Nanobody design against a Stenotrophomonas DUF7668 protein

A tyrosine near the end of the chain stands out in the modelled binding site of the DUF7668 domain-containing protein from Stenotrophomonas, on a surface of strands shared with histidines, leucines and aspartates. The structures and binding effects described here were all computed, and none was measured.

Target sequence, possibly one domain of the protein: MVRKDLHNETAVDDAFRPTLTWMADEIAAGRAPRASNVRLRTADTWDVIVDIVEDYGETLVSLPEAAWATSVSHWMGGHWHVLVDLYTAAEGQSDLVMDVSIAETEAGFEYILHLVYVP

Starting nanobody: QVQLVESGGGLVQAGGSLRLSCAASGFRFGFPLVGWYRQAPGKQRELVAAIAADGITNYGDSVKGRFTISRGNAKNTVYLQMNSLSVEDTAVYYCARTLDYDYDPYDADSMDYWGQGTQVTVSS

Predicted complex (target, then binder):
């Protein structure tokens, strides 16, 4: 059962990590992460992400295990709001985060990619 | 506990400048919207400036061109640069944020968390 704590940030639950890793890896590969349980917030979200990542100017890489030491989750009363720290070849941990909402469904979890940005 | 802490308020002469800071604690994440609202005696809270996670900003009409909202390099920090201050800017300034991506920055009631406020007083 994934922790629901209205008052504190927590580590990203292990149940979320495989899908979040896949999403981050798709973004690093220049592909919008779409699946039956993963969608983007709006029709424009991917274009905005591409512009932000291009303007950032460093090359994203696959998400390493170390990302989970710093990435955070917060239960919002009806979903989790998750910030995943992204990595670049030049920097290791970058200033970019992947901002995702996660909701419980009857079949598991639904993931909504809101943005990639410097917070 | 989620907390928003304002700082940087005080007394300043008309024509002067002041920079307010808002730091969030209890969590580290981008808000869908973070903003500054103000309330003068006998008036309702009104939007001063707001910034969305994607960087889009909104300003109250009376502060456009004089005030600038920005996110800081320090995580979970938002600034309000206030230039060309006048006595009409005297108010308690509140930092606020919303949990809802369907926010309306001009509706203070749509904000979920509020700071305690910092007094800004502009003398003539």
């Amino acid at each position: 059962m994934v922790r629901k704590d209205l008052h504190n940030e927590t580590a990203v639950d292990d149940a979320f990590r495989p899908t979040l890793t896949w999403m981050a890896d798709e973004i690093a590969a220049g592909r919008a992460p779409r699946a039956s349980n993963v969608r983007l917030r709006t029709a424009d979200t991917w274009d905005v992400i591409v512009d932000i990542v291009e303007d950032y100017g460093e090359t994203l890489v696959s998400l390493p295990e170390a990302a989970w030491a710093t990435s955070v989750s917060h239960w919002m009363g009806g979903h989790w709001h998750v910030l995943v720290d992204l990595y670049t070849a030049a920097e290791g941990q970058s200033d970019l985060v992947m901002d995702v909402s996660i909701a419980e469904t009857e079949a598991g979890f639904e993931y909504i990619l809101h943005l990639v940005y410097v917070p | 506990q989620v907390q928003l802490v304002e700082s940087g308020g005080g007394l300043v002469q008309a024509g002067g400048s002041l920079r307010l800071s808002c730091a969030a604690s209890g969590f580290r994440f981008g808000f869908p919207l973070v903003g500054w609202y103000r309330q003068a005696p006998g008036k309702q809270r009104e939007l001063v400036a707001a910034i969305a996670a994607d960087g889009i900003t909104n300003y109250g009409d009376s502060v456009k061109g004089r005030f600038t909202i920005s996110r800081g390099n320090a995580k979970n920090t938002v600034y309000l640069q206030m230039n060309s201050l006048s006595v009409e800017d005297t108010a308690v300034y509140y930092c606020a944020r919303t949990l809802d991506y369907d926010y309306d920055p001009y509706d203070a009631d749509s904000m979920d968390y509020w700071g305690q406020g910092t007094q800004v007083t502009v003398s003539s």

Numbering runs sequentially along each chain, without an antibody scheme. The starting nanobody met the target with all three binding loops, CDR1, CDR2 and CDR3, the second resting on that tyrosine, Tyr117. A script chose the swaps and applied each set to the current lead, the best design so far. Swaps always name binder residues.

Trial 1 made p.Tyr101Lys in CDR3. The tyrosine had lain against target Arg41 and His114, hydrogen bonding to Asp99 and, through its backbone, to Arg41. The variant ranked lower. It could not be placed reliably, but lysine probably suffered from lacking a broad ring and bringing a positive charge near target Arg41.

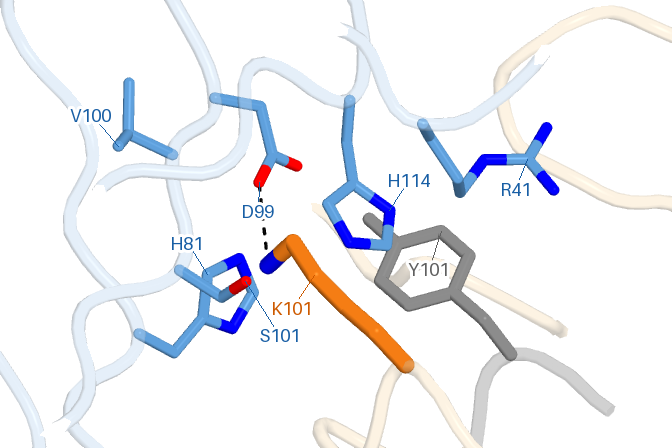
The swap p.Tyr101Lys, with the old side chain in gray, the new one in orange and target residues, including Arg41, Asp99 and His114, in blue. Dashes in these pictures mark polar contacts in a single prediction; some don't hold up in repeat predictions, and the text doesn't count them.

Trial 2 combined p.Phe29Leu + p.Leu99Gln. In CDR1, Phe29 had rested on target Leu83, and in CDR3, Leu99 on target Met76. This design was predicted to bind better and became the current lead. Leu29 now met target His74, while Gln99 stayed against Met76. Binder Phe27 gained contact with target His7 and Asn8, and binder Gln1 lost its backbone hydrogen bond to His7. The smaller leucine may have let CDR1 settle more snugly, though neither swap was tested alone.

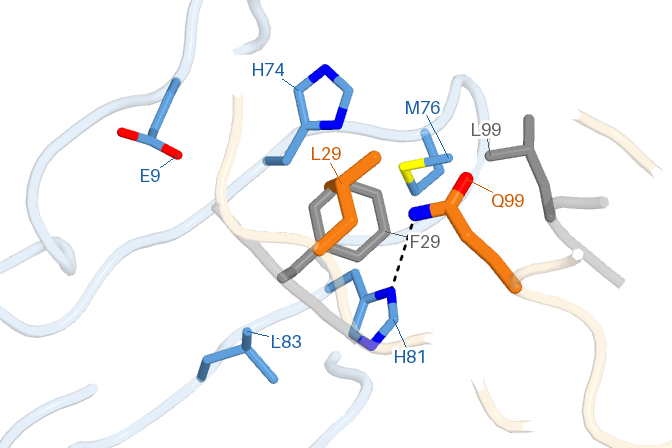
The swaps p.Phe29Leu + p.Leu99Gln beside target His74, Met76 and Leu83.

Trial 3 introduced p.Arg28Tyr in CDR1. The arginine had formed a salt bridge with target Asp85, leaned on Val72 and hydrogen bonded to the backbone of Thr70, while its own backbone bonded to Glu9. A large predicted loss followed, with no dependable model of the complex. A rigid, neutral ring presumably could not replace arginine's reach and charge.

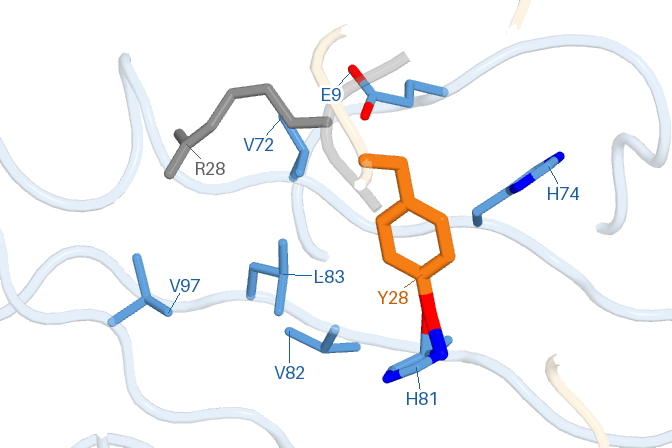
The swap p.Arg28Tyr with target Glu9, Val72, His74 and Leu83.

Trial 4 paired p.Gly30Arg + p.Asp102Arg. Gly30 in CDR1 had only grazed target His81, Leu83, Asp99 and Tyr117, and Asp102 in CDR3 had made a salt bridge with target Arg41. The pair was predicted to bind far more weakly, and its placement was uncertain. Crowding at binder position 30 and repulsion between binder Arg102 and target Arg41 were both plausible causes.

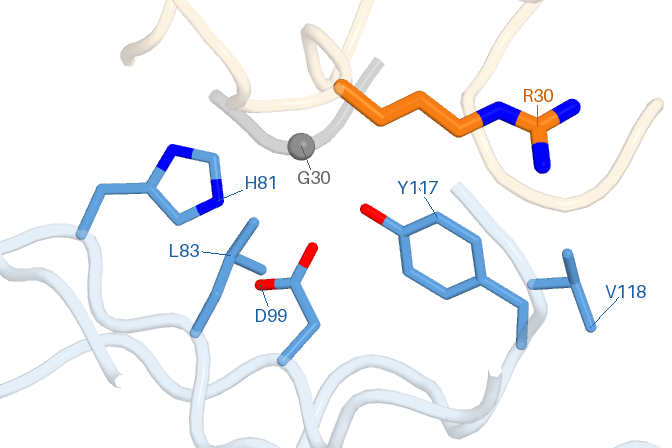
The swap p.Gly30Arg among target His81, Leu83, Asp99 and Tyr117.

Trial 5 applied p.Phe31Ile + p.Asp54Gly. The backbone of Phe31 in CDR1 had hydrogen bonded to target Tyr117, while Asp54 in CDR2 had brushed target Val48, Ile52 and Leu115. The design ranked far lower and gave no trustworthy contacts. Branched isoleucine or flexible glycine might have altered the shape of a loop, but their effects could not be separated.

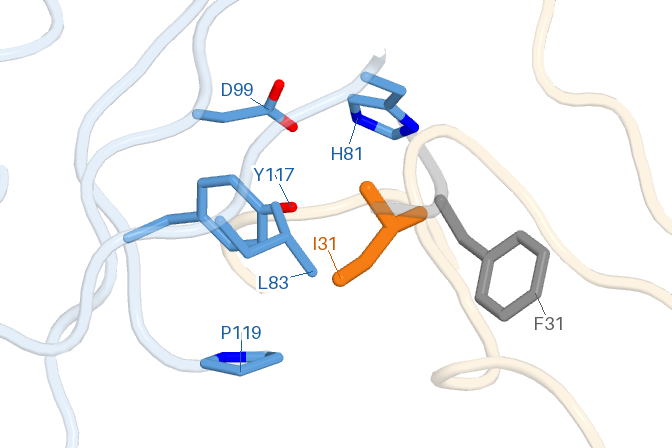
The swap p.Phe31Ile near target Tyr117 and Pro119.

Trial 6 tested p.Arg28Thr, replacing the arginine that engaged target Glu9, Thr70, Val72 and Asp85. It was predicted to bind worse. No clear arrangement emerged, but threonine is short and uncharged, so the missing salt bridge was a likely cost, as with tyrosine.

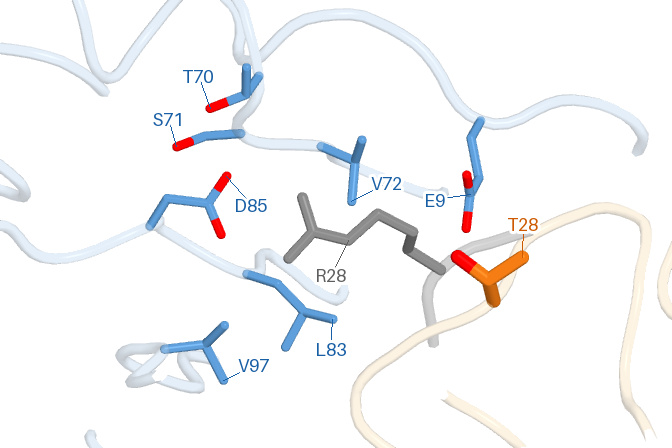
The swap p.Arg28Thr with target Glu9, Thr70, Val72 and Asp85.

Trial 7 made p.Gly30Gln alone, where glycine had lightly touched target His81, Leu83, Asp99 and Tyr117. The predicted loss was large, and the complex could not be modelled with confidence. Glycine's sparse contacts need not have meant spare room: the loop may have passed too close for a side chain, or needed backbone angles that favor glycine.

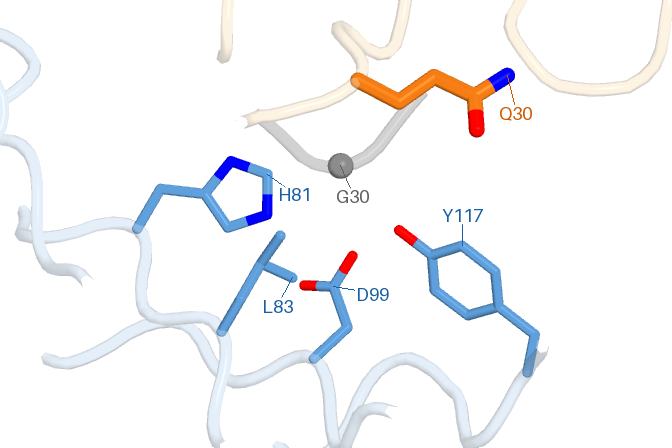
The swap p.Gly30Gln facing target His81, Leu83, Asp99 and Tyr117.

Trial 8 joined p.Ala53Ser + p.Tyr101His. Ala53 in CDR2 had sat against target Tyr117, and Tyr101 against target Arg41, Asp99 and His114, with a hydrogen bond to Asp99. The variant was predicted to bind far worse and had no reliable placement. Histidine's smaller ring may have covered too little surface, or serine's hydroxyl may have suited the target ring poorly.

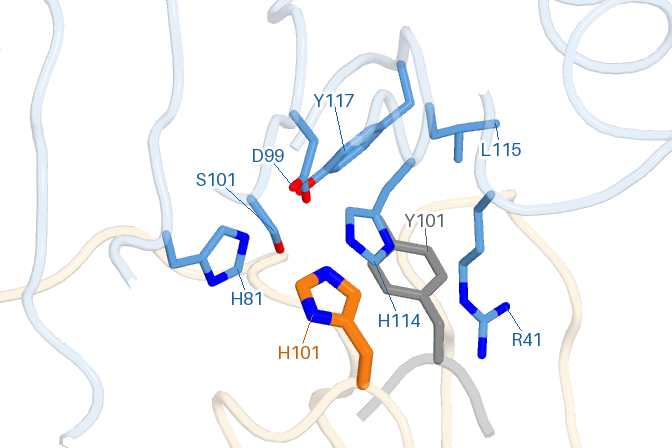
The swap p.Tyr101His beside target Arg41, Asp99 and His114.

Trial 9 carried p.Gly30Leu + p.Tyr101Arg. The glycine had skimmed the target patch around Leu83, and the tyrosine had contacted target Arg41, Asp99 and His114. This combination ranked far lower. With the new contacts uncertain, either leucine's bulk or a positive charge next to target Arg41 could have been responsible.

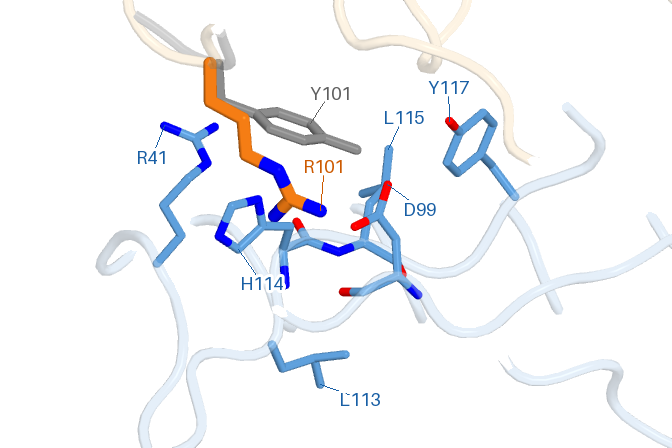
The swap p.Tyr101Arg, overlaid on the earlier design's pose, with target Arg41, Asp99 and His114.

Trial 10 brought together p.Gly30Glu + p.Asp54Gly. Both old residues had made only glancing contact, Gly30 around target Asp99 and Tyr117, and Asp54 with target Val48, Ile52 and Leu115. Binding was predicted to be far weaker, and no convincing complex was found. Glutamate would add bulk and a negative charge near target Asp99, although a looser CDR2 could also have contributed.

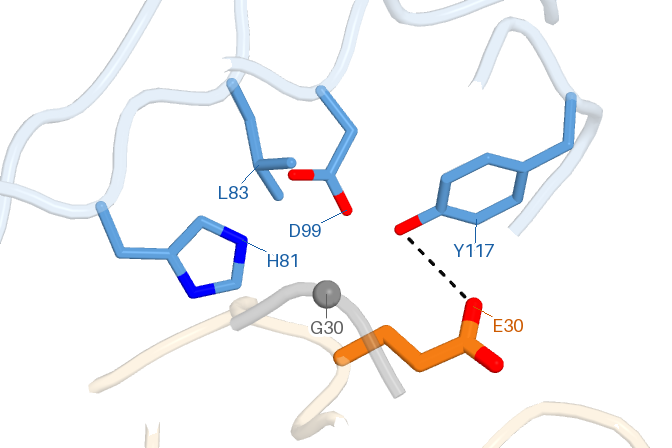
The swap p.Gly30Glu among target His81, Leu83, Asp99 and Tyr117.

Trial 11 made p.Tyr101Trp, replacing the ring that lay on target Arg41, Asp99 and His114 and hydrogen bonded to Asp99. The design was predicted to bind far more tightly and became the current lead. Trp101 kept contact with target Arg41 and His114, extended onto Leu115 and Tyr117, and hydrogen bonded to His114 instead of Asp99. The larger indole probably buried more surface while still supplying a hydrogen bond donor.

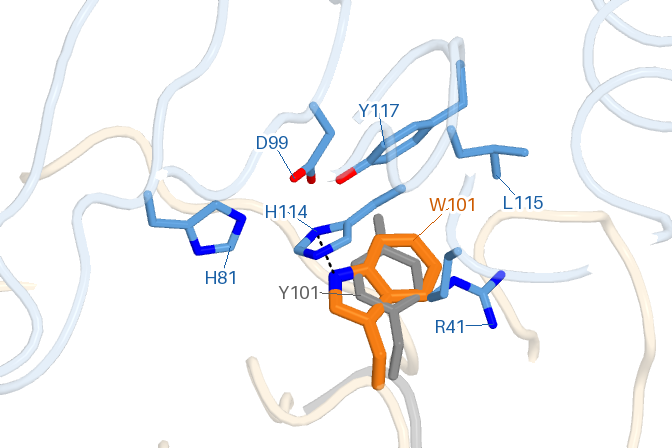
The swap p.Tyr101Trp with target Arg41, His114, Leu115 and Tyr117.

Trial 12 applied p.Gln99Leu + p.Tyr106Asp, both in CDR3. Gln99 by then only brushed target Met76 and His81, and Tyr106 had no consistent target contact. The result was a predicted gain, and both swaps entered the current lead, restoring the original leucine. Leu99 just reached target Met76, Asp106 found no steady partner, and binder Phe31 lost its backbone hydrogen bond to target Tyr117. These contacts did not explain the improvement.

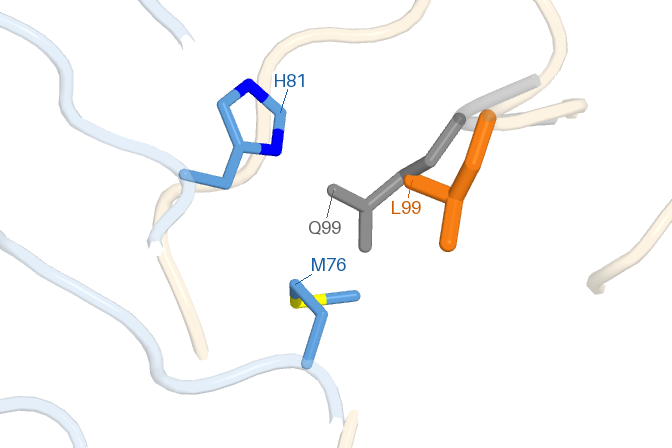
The swap p.Gln99Leu next to target Met76 and His81.

Trial 13 combined p.Arg28Lys + p.Trp101Tyr. The arginine had engaged target Glu9, Thr70, Val72 and Asp85, and the tryptophan target Arg41, His114, Leu115 and Tyr117. The variant ranked far lower. Lys28 kept the salt bridge and the Glu9 and Val72 contacts and added target Leu83, but lost the bond to Thr70. Tyr101 bonded to target Asp99 and lay against His114 only. Elsewhere, binder Phe27 left target His7 and Asn8, while binder Leu99 settled onto Met76. Undoing the gain of trial 11 probably accounted for much of the loss, leaving lysine's share unknown.

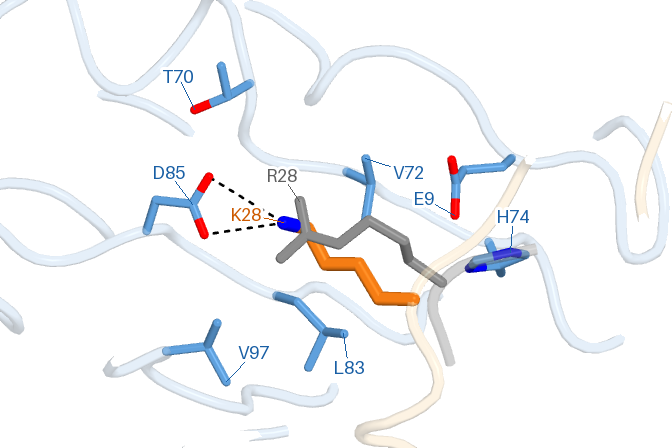
The swap p.Arg28Lys with target Thr70, Val72, Leu83 and Asp85.

Trial 14 introduced p.Gly30Tyr at the glycine bordering target His81, Leu83, Asp99 and Tyr117. It was predicted to bind far worse. The modelling settled on no firm arrangement, and the ring was presumably too large for the gap between loop and target.

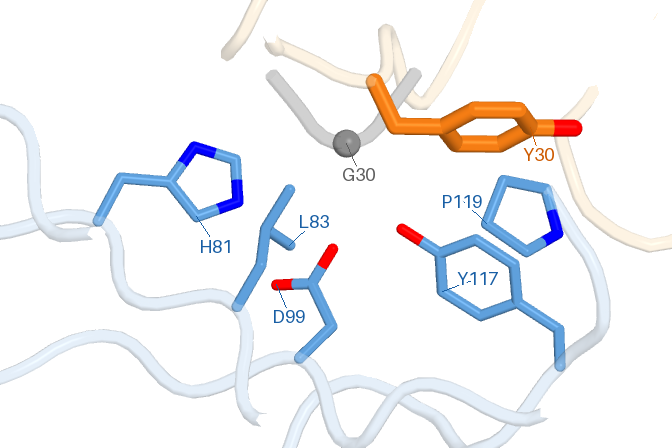
The swap p.Gly30Tyr near target His81, Leu83, Asp99 and Tyr117.

Trial 15 repeated p.Gly30Gln, now in the design carrying Trp101, where the glycine still grazed the same target patch. The outcome was again a large predicted loss without a dependable structure. The changes in CDR3 apparently had not made a side chain here easier to accommodate.

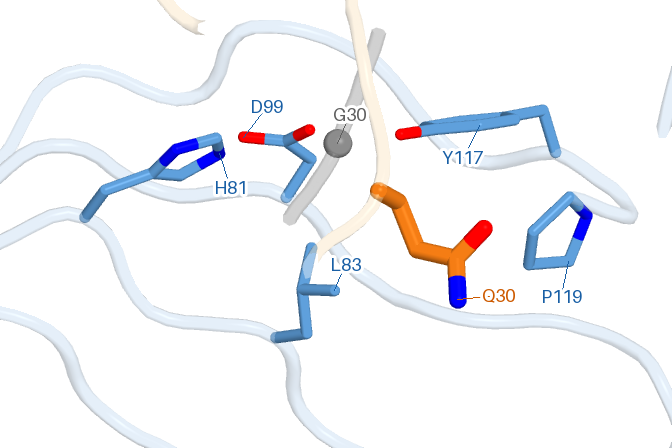
The swap p.Gly30Gln with target His81, Leu83, Asp99, Tyr117 and Pro119.

Trial 16 paired p.Gly30Ala + p.Ala53Leu. Both sites adjoined target Tyr117, which the glycine had touched faintly and the alanine more fully. The design ranked far lower. Ala30 and Leu53 both pressed on Tyr117, and binder Leu29 and Leu99 gained contact with target Leu83 and Met76, respectively. However, binder Phe27 lost target His7, and binder framework residue Lys75 lost target Asp95. Extra bulk from either swap may have shifted the nanobody at the expense of contacts farther away.

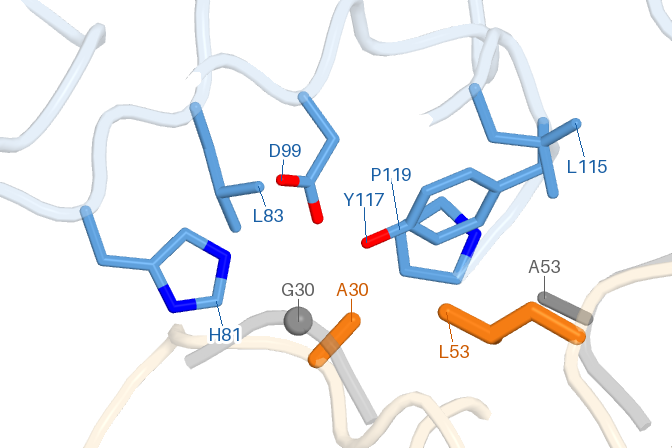
The swaps p.Gly30Ala + p.Ala53Leu around target Leu83, Leu115 and Tyr117.

Trial 17 tested p.Asp54Ala, where the aspartate had lightly met target Val48, Ile52 and Leu115. Predicted binding was essentially unchanged, and the current lead was retained. Alanine skimmed the same residues, suggesting that the charge mattered little there.

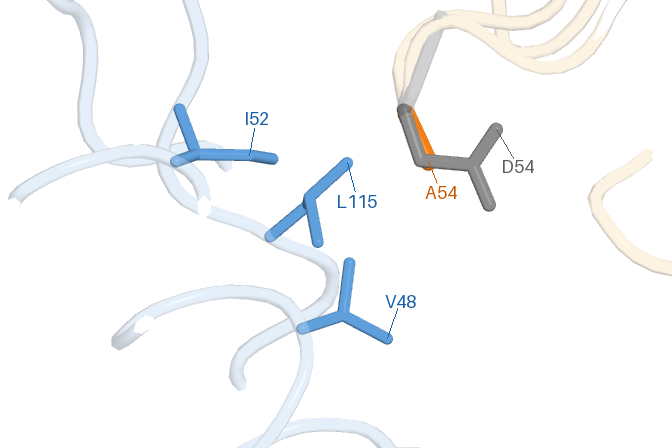
The swap p.Asp54Ala beside target Val48, Ile52 and Leu115.

The best design overall came from trial 12 and differed from the start by p.Phe29Leu + p.Tyr101Trp + p.Tyr106Asp. It was predicted to bind far better than the starting nanobody, with a confidently modelled interface.

Final sequence: QVQLVESGGGLVQAGGSLRLSCAASGFRLGFPLVGWYRQAPGKQRELVAAIAADGITNYGDSVKGRFTISRGNAKNTVYLQMNSLSVEDTAVYYCARTLDWDYDPDDADSMDYWGQGTQVTVSS

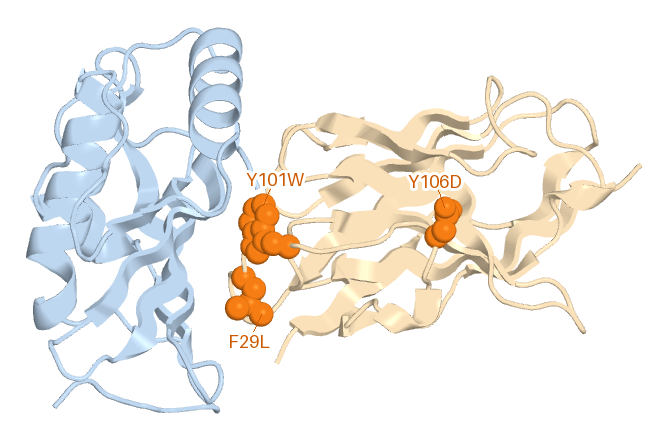
The whole final complex, with the target in pale blue, the binder in pale orange and the side chains that differ from the start as orange spheres.

The predictions favored an interface carried by CDR1 and a large aromatic residue in CDR3. Tryptophan at binder position 101, covering target Arg41, His114, Leu115 and Tyr117, gave the only gain traced to a single swap. In CDR1 they favored a long, positive arginine at 28 for target Asp85 and Thr70, flanked by hydrophobic Phe27 and Leu29 on target His74, and glycine at 30. Binder Ala53 supplied a small contact with target Tyr117, and binder Lys75 met target Asp95, though neither was varied alone. Binder position 54 tolerated alanine.

The choices to avoid, by these predictions, were neutral replacements for binder Arg28, smaller or positively charged residues at 101, and a side chain at 30. Every design lacking that glycine ranked far lower, although only glutamine and tyrosine were tested there in isolation.